The target is a DUF4325 domain-containing protein from Gammaproteobacteria.

Target sequence: MINIVIAKDFSKTPFGRYTTDSPNSAERFRRDFLVPAFKSGEQDVVVDFRGIAYGIGSSFLEEAFGGLVRKEGLAKSRLKGRLVIKSDMPFYKEQIEKFIDIAEPEAS

Starting nanobody, numbered sequentially along the chain: QLQLVESGGGLVQAGGSMRLSCAASGTFIPYYMGWHRQAPGKQRELVAKIILAYPTYDDSVKGRFTISRDNTKNTVYLQMNSLKVEDTAVYYCAARYNSYDDDLYWGQGTQVTVSS

The two are predicted to dock like this:
């Protein structure tokens, strides 16, 4: 089980879609945490949202998690079978699942 | 049991370069790998760490040192450029498997000596 604690390991203030928006962007989180975690074996990947200073916007969640399908080409079934969301707010899990469900691979 | 074996230390002139390696034993790649250093008479301090693919550096080494990892060799590297005499220390590799763990596994250390 791989446990990513956003507030401890990445940032207490995740913000923005792209690295041009912020050093704590969704694109960086996807690239540096999510992709390596899913590629490092078949373990469950726990993403823990507790301890962030402000809420996380839907643009961040869509770019980080929907981008796993759209930009990184990871299969939805593989993500759903392994991704575990820990949060005080069940809304994050619901949004993340929706963003993965509706995402389509972008042209390579 | 996790064992960490450092290599690559030695003597180098100021302004020179050196690459440290740390091989981790075991079947899993550690979640966290890092380099700490301890100069004589000083406390052991973080130099650089990498969590999955996310690197972080102490301000004193930013732009000069680069941490990287090779998951196929279960190895972390520290590329040290533009070395200064004040970089002289024993460099220790550190690792852990889980972000909820408090304790680090430590290597035995490798001496880096930068002469003027």

All structures and effects on binding described here are computer predictions, not laboratory measurements.

What happens when the binder receives N98L in CDR3?

The variant is predicted to bind much more weakly, so the starting design remains the parent sequence, the best so far and the basis for the next trial. Binder N98 lies against target N3 and hydrogen bonds to it, whereas the leucine variant has no reliable bound arrangement. Leucine is similar in size, which suggests that the loss of polarity matters.

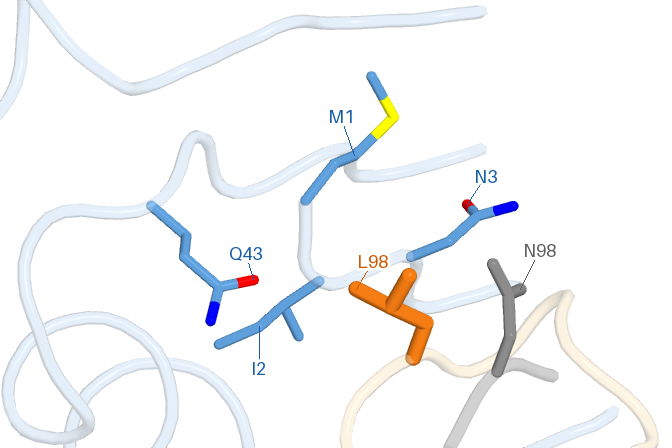
N98L is shown with the old side chain in gray, the new one in orange and target M1, I2, N3 and Q43 in blue. Only one of the repeated predictions is pictured each time, with dashes for its possible hydrogen bonds; only those that persist from model to model count as bonds in the text.

How does the binder respond to Y54K in CDR2?

It is predicted to bind far more weakly, and the replacement is dropped. Binder Y54 rests against target F10, R28, D32 and F33, and with lysine the complex becomes uncertain. Lysine could in principle pair with target D32, but it probably cannot stand in for a broad ring beside the phenylalanines.

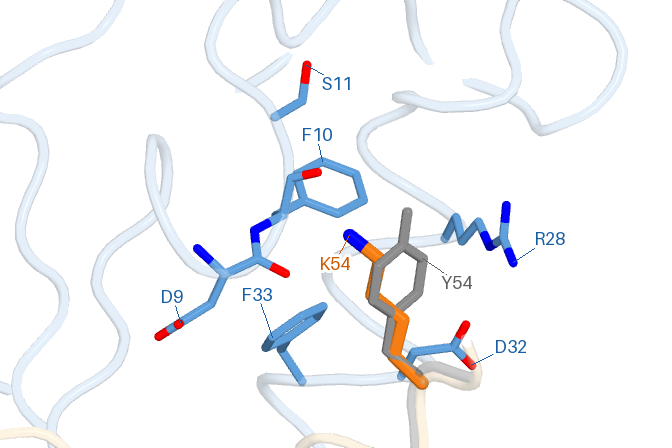
Y54K is overlaid on the parent's pose beside target F10, R28, D32 and F33.

What about Y54I at the same position?

Predicted binding is much weaker, and tyrosine stays. The isoleucine variant cannot be placed on the target with confidence. Hydrophobic character alone seems insufficient here, perhaps because a short, branched side chain cannot span target F10, R28, D32 and F33 as the ring does.

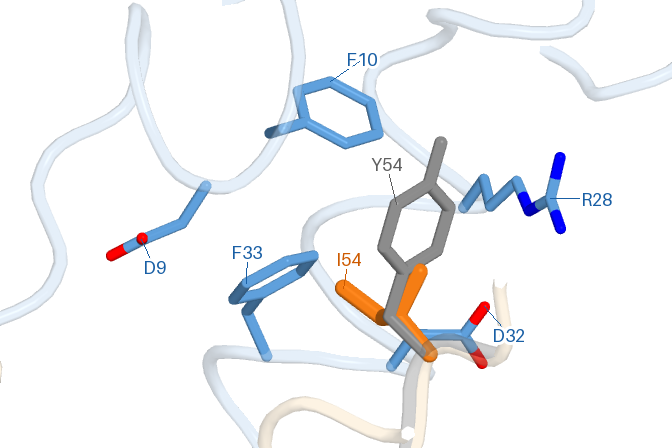
Y54I is laid onto the parent's pose near target F10, R28, D32 and F33.

What does S99T do in the binder's CDR3?

This variant is predicted to bind far more weakly and is set aside. Binder S99 takes part in a backbone hydrogen bond with target K8, but no dependable complex emerges with threonine. Since the hydroxyl is retained, the added methyl branch may crowd the site or shift the loop.

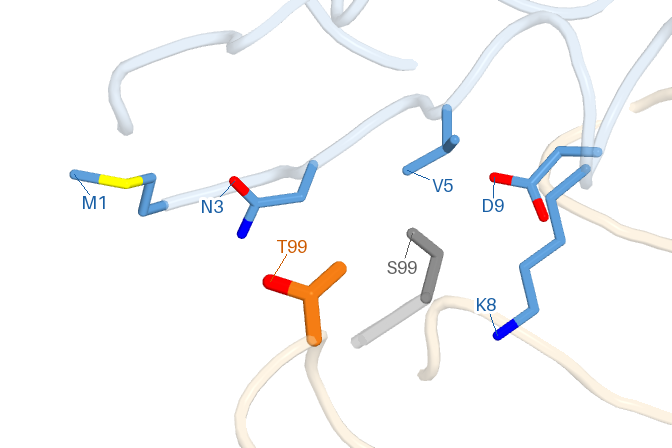
S99T is superimposed on the parent's pose with target N3, V5, K8 and D9.

How does the binder fare with Y31W in CDR1?

It is expected to bind much more weakly, leaving the parent sequence unchanged. Binder Y31 contacts target I2, N3, I4 and D9, with hydrogen bonds to D9 and the backbone of N3. The tryptophan variant has no clear placement. Its larger ring may not fit against this strand of the target.

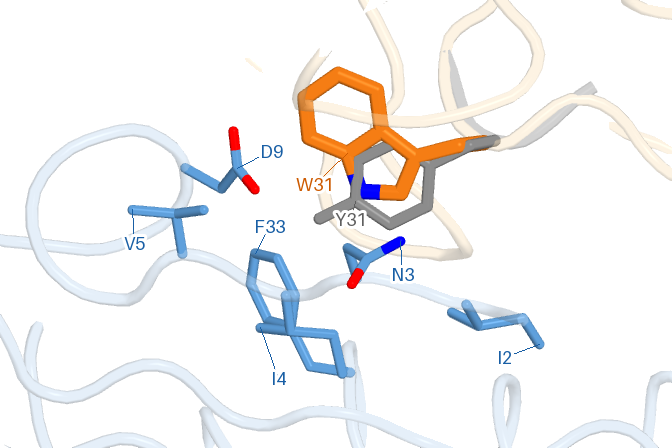
Y31W is overlaid on the parent's pose beside target I2, N3, I4 and D9.

What comes of making I29F in CDR1 and N98D in CDR3 together?

The binder is predicted to bind more tightly, and both replacements enter the parent sequence. Neither isoleucine nor phenylalanine at binder position 29 touches the target consistently, and D98 only grazes target N3, to which N98 hydrogen bonds. Elsewhere, binder R96 gains a salt bridge with target D9, while binder Y31 stops resting on target N3. The loops may settle differently, but the trial cannot assign the gain to either replacement.

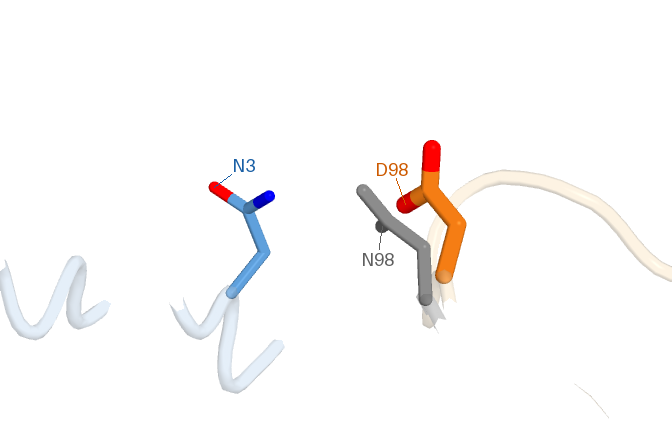
N98D is shown next to target N3.

What is the effect of pairing A53Y in CDR2 with D102S in CDR3?

The pair is predicted to bind far more weakly, and neither replacement is kept. In the parent sequence, binder A53 touches target D32 and P36 and forms a main-chain hydrogen bond with D32, while binder D102 makes a salt bridge with target K8. The variant yields no trustworthy complex. Crowding at position 53, loss of the charge pair, or both could be responsible.

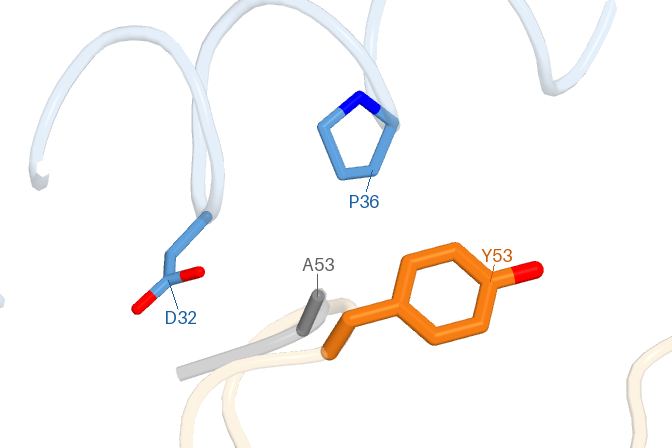
A53Y is laid onto the parent's pose beside target D32 and P36.

What follows from reversing a binder charge with D98R?

Binding is predicted to be much weaker, so aspartate remains. Where binder D98 only brushes target N3, R98 forms a backbone-to-backbone hydrogen bond with it, and binder Y100 comes against target K8. However, binder R96 loses its salt bridge with target D9, along with its closeness to the like-charged K8, and binder S99 loses its backbone hydrogen bond to K8. A long, positive side chain appears to rearrange CDR3 at a net cost.

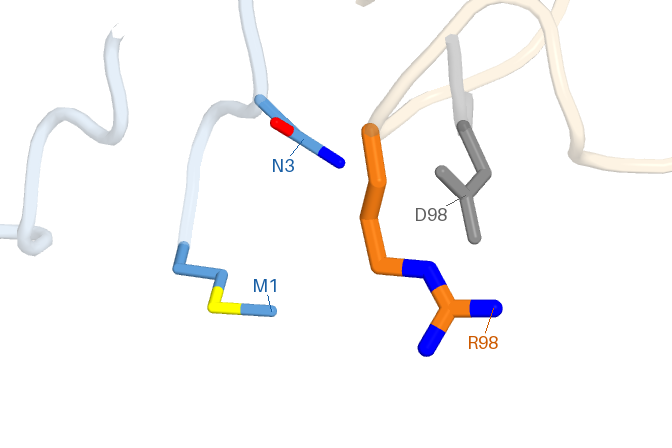
D98R is shown with target M1 and N3.

How does S99N affect the binder?

It is predicted to bind much more weakly, and serine is retained. Binder S99 lies against target V5 and has a backbone hydrogen bond with K8, whereas N99 touches target N3 and hydrogen bonds to K8 and D9. Binder Y31 gains a hydrogen bond to the backbone of target N3, but binder R96 loses its salt bridge to target D9 and binder Y100 its packing against target D48. The new hydrogen bonds apparently do not compensate for disturbing the neighbors.

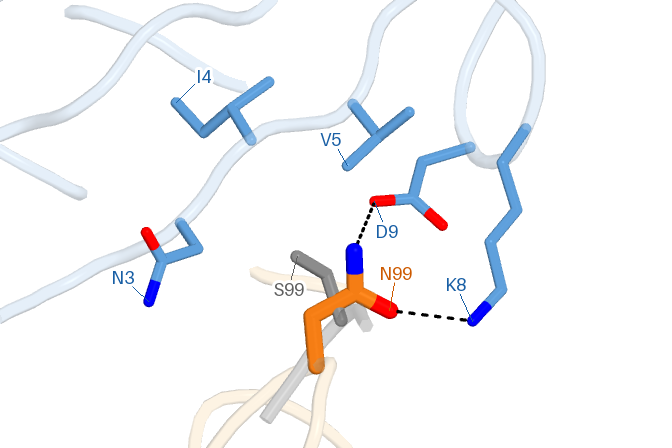
S99N appears among target N3, V5, K8 and D9.

What happens when Y54M in CDR2 is combined with R96Y in CDR3?

The combination is predicted to bind far more weakly and is discarded. It removes the binder ring that meets target F10, R28, D32 and F33, as well as the arginine that pairs with target D9 while sitting near the positive K8. No convincing binding mode remains. The earlier trials make Y54M a plausible cause, although its effect cannot be separated from that of R96Y.

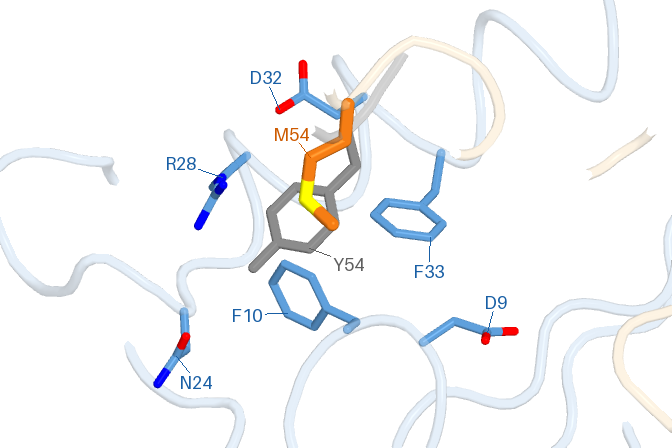
Y54M is shown near target F10, R28, D32 and F33.

What does Y31L do in CDR1?

The binder is predicted to bind more tightly, and Y31L joins the parent sequence. Binder Y31 contacts target I2, I4 and D9 and hydrogen bonds to D9, while leucine keeps only the contact with I2. Binder S99 trades its backbone hydrogen bond with target K8 for packing against it, and binder R96 loses both its salt bridge to target D9 and its proximity to K8.

Given the tryptophan result, a smaller side chain may fit better here, and relief of charge repulsion may help. With so much lost, though, the contacts do not readily explain the gain.

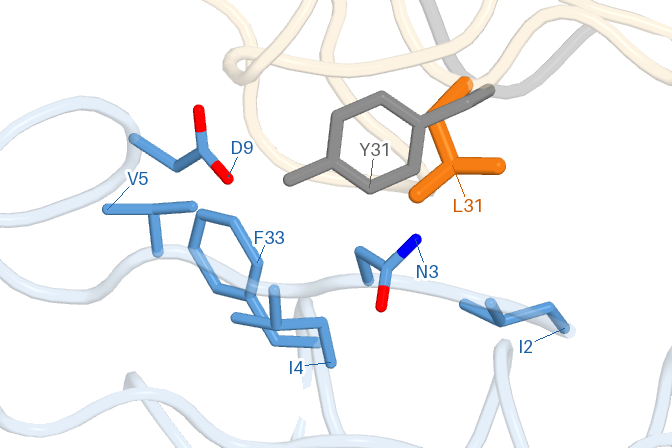
Y31L is shown beside target I2, N3, I4 and D9.

How does I51N in CDR2 turn out?

Predicted binding becomes far weaker, and isoleucine stays. Binder I51 sits against target D9 and F33, but the asparagine variant has no well-defined position on the target. A polar amide is probably a poor substitute for hydrocarbon next to the phenylalanine ring.

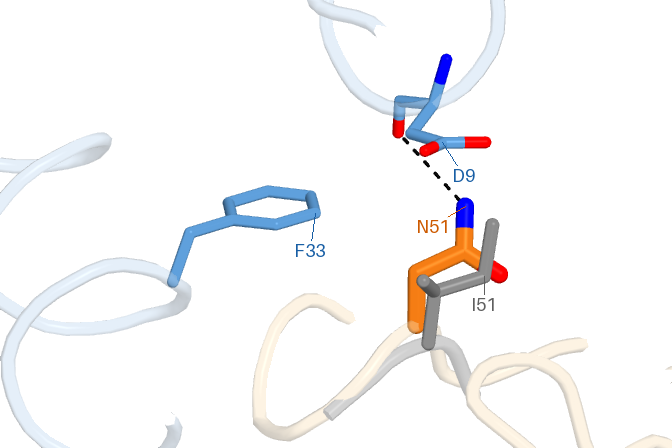
I51N is shown with target D9 and F33.

What is the result of Y54G in CDR2?

The variant is predicted to bind much more weakly and is not carried forward. Binder Y54 covers target F10, R28, D32 and F33, whereas glycine hardly reaches D32. Among other shifts, binder A53 gains contact with target P36 as binder L52 loses it, and binder L31 leaves target I2. Together with the lysine and isoleucine trials, this points to the ring as an anchor of the interface.

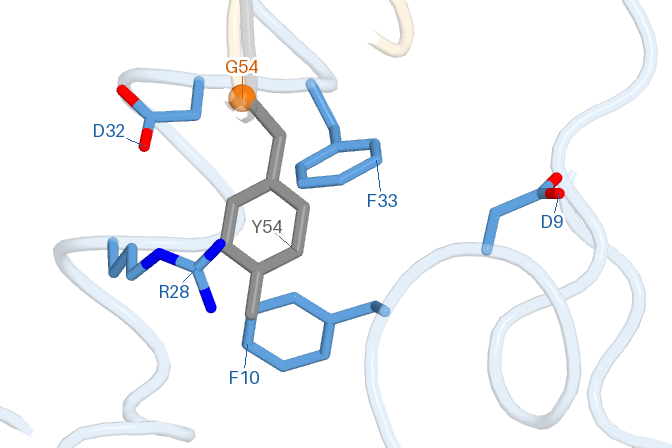
Y54G appears beside target F10, R28, D32 and F33.

What does L52F do in the same loop?

The binder is expected to bind far more weakly, so leucine is kept. Binder L52 nestles among target I4, F33, P36 and A37, a hydrophobic patch where strand and helix meet. With phenylalanine the bound arrangement is uncertain. Both side chains are nonpolar, so size or shape is the likelier problem.

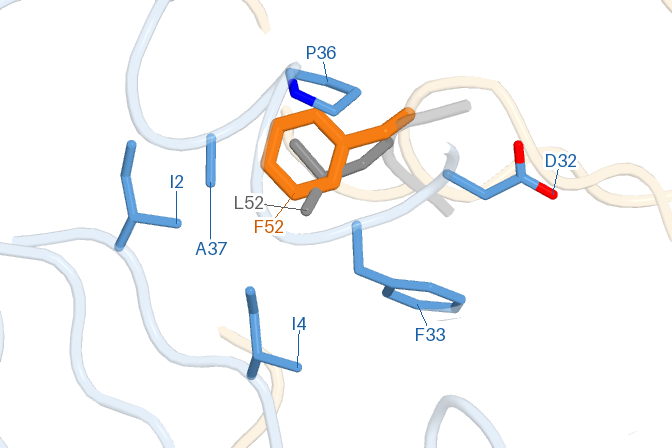
L52F is shown among target I4, F33, P36 and A37.

How does the binder respond to Y97G in CDR3?

It is predicted to bind much more weakly, and the parent sequence stands. Binder Y97 hydrogen bonds to the backbone of target M1, and the glycine variant cannot be reliably positioned. That bond may contribute, but glycine also removes the whole side chain and could make the loop too flexible.

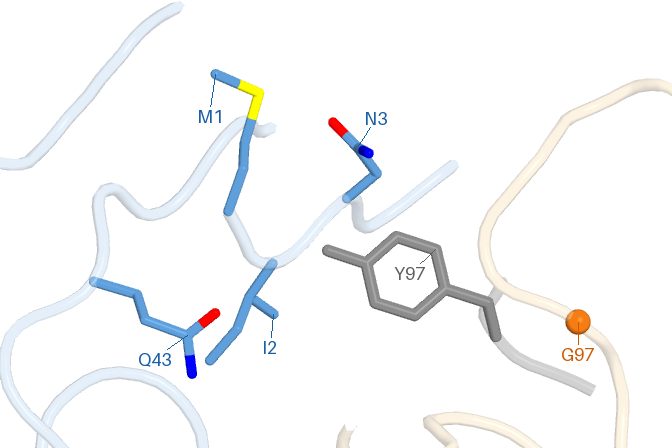
Y97G is superimposed on the parent's pose near target M1, I2, N3 and Q43.

What about A53Y together with Y97M?

This pair is predicted to bind far more weakly, and both replacements are dropped. Binder A53 lies against target D32, bonded backbone to backbone, and binder Y97 reaches the backbone of target M1. The variant gives no credible complex. Both trials containing A53Y fare badly, which is consistent with limited room there, but neither tests it alone.

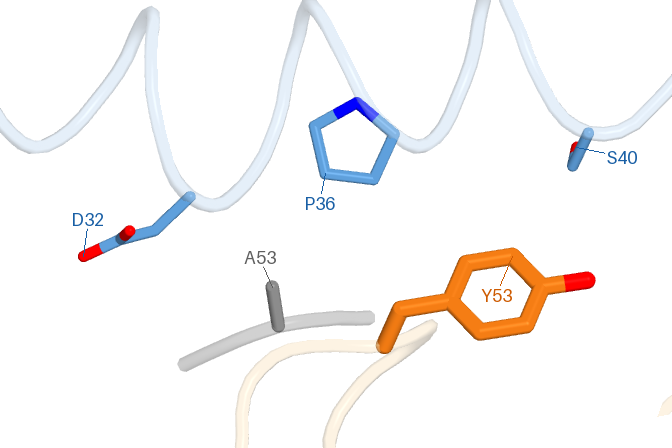
A53Y is shown with target D32, P36 and S40.

What happens with I51E in CDR2?

Much weaker binding is predicted, and the parent sequence keeps isoleucine. In place of binder I51 resting on target D9 and F33, there is no settled binding mode. Glutamate would bring a negative charge close to D9 and offer F33 less nonpolar surface. Like I51N, it suggests that this position needs a hydrophobic side chain.

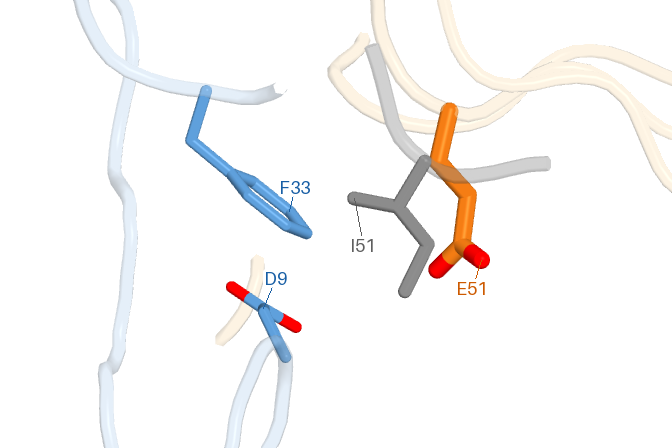
I51E appears next to target D9 and F33.

How does the binder fare with L52Y?

It is predicted to bind far more weakly, and leucine remains. The fit of binder L52 against target I4, F33, P36 and A37 gives way to an uncertain complex. Since phenylalanine behaves the same way, the bulky, flat ring is a more likely cause than the hydroxyl.

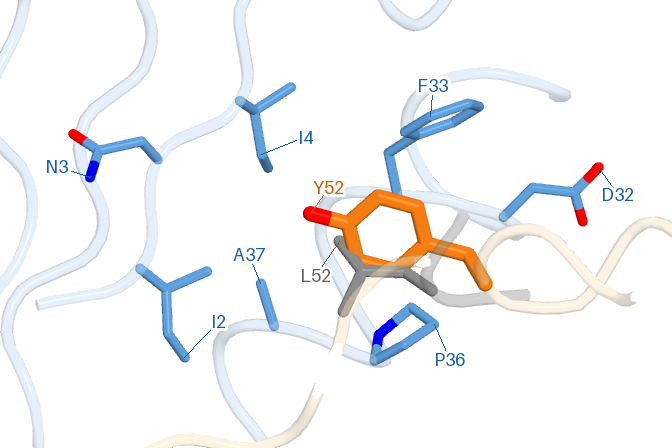
L52Y is shown beside target I4, F33, P36 and A37.

What is the effect of Y97R in CDR3?

The variant is predicted to bind more tightly and becomes the parent sequence. The hydrogen bond from binder Y97 to the backbone of target M1 disappears, and arginine makes no lasting target contact. Meanwhile, binder F29 takes over from L31 against target I2. The contacts offer no clear reason for the gain, but they suggest that the M1 bond is dispensable and that glycine suffers for another reason, such as loop flexibility.

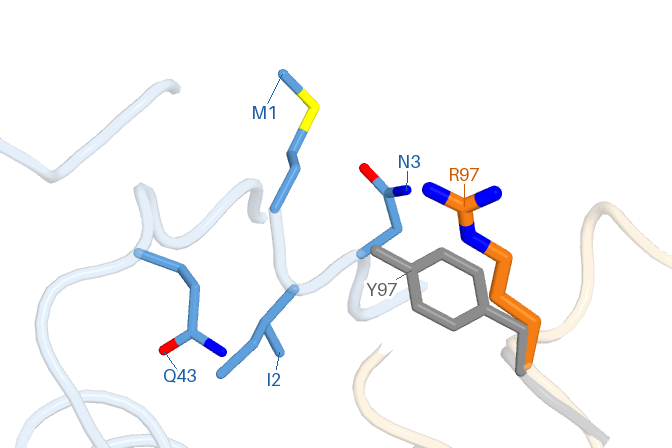
Y97R is shown near target M1, I2, N3 and Q43.

Which design is best overall?

It carries I29F, Y31L, Y97R and N98D, and it is predicted to bind far more tightly than the starting nanobody, with a confidently modelled interface.

Final sequence: QLQLVESGGGLVQAGGSMRLSCAASGTFFPLYMGWHRQAPGKQRELVAKIILAYPTYDDSVKGRFTISRDNTKNTVYLQMNSLKVEDTAVYYCAARRDSYDDDLYWGQGTQVTVSS

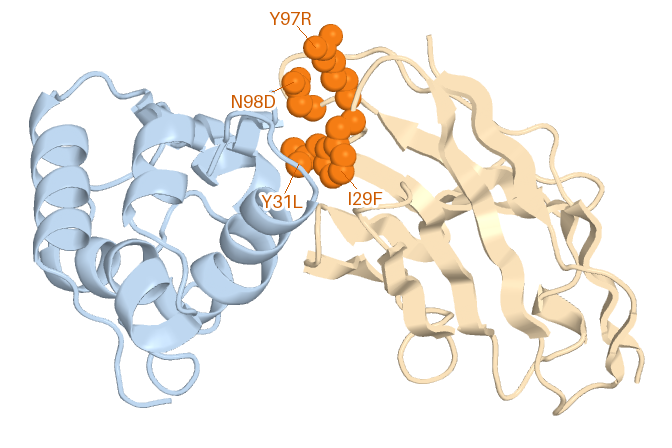
The whole final complex is shown with the target in pale blue, the binder in pale orange and the side chains that differ from the start as orange spheres.

What does this target want from a binder?

The predictions favor a closely fitted CDR2 against the target's helical surface. That means hydrophobic I51 beside target D9 and F33, aliphatic L52 among target I4, F33, P36 and A37, and aromatic Y54 across target F10, R28, D32 and F33. Binder A53, whose backbone bonds to that of target D32, is probably best left small.

In CDR3, they favor compact polar residues: D98 hydrogen bonds to target N3, and S99 touches target V5 and K8 while hydrogen bonding to D9. Binder Y100 lies on target N3 and V5 and hydrogen bonds to D48, and binder framework residue T72 meets target S40, though neither is varied. Binder F29 contacts target I2 and S40, but is tested only together with N98D. Leucine at binder position 31 and arginine at 97 are favored even without steady target contacts in the final complex.

On the binder, the predictions argue against polar or acidic residues at 51, aromatic rings at 52, removal of the ring at 54, tryptophan at 31, glycine at 97, leucine or arginine at 98, and even the modest enlargement of S99 to threonine or asparagine.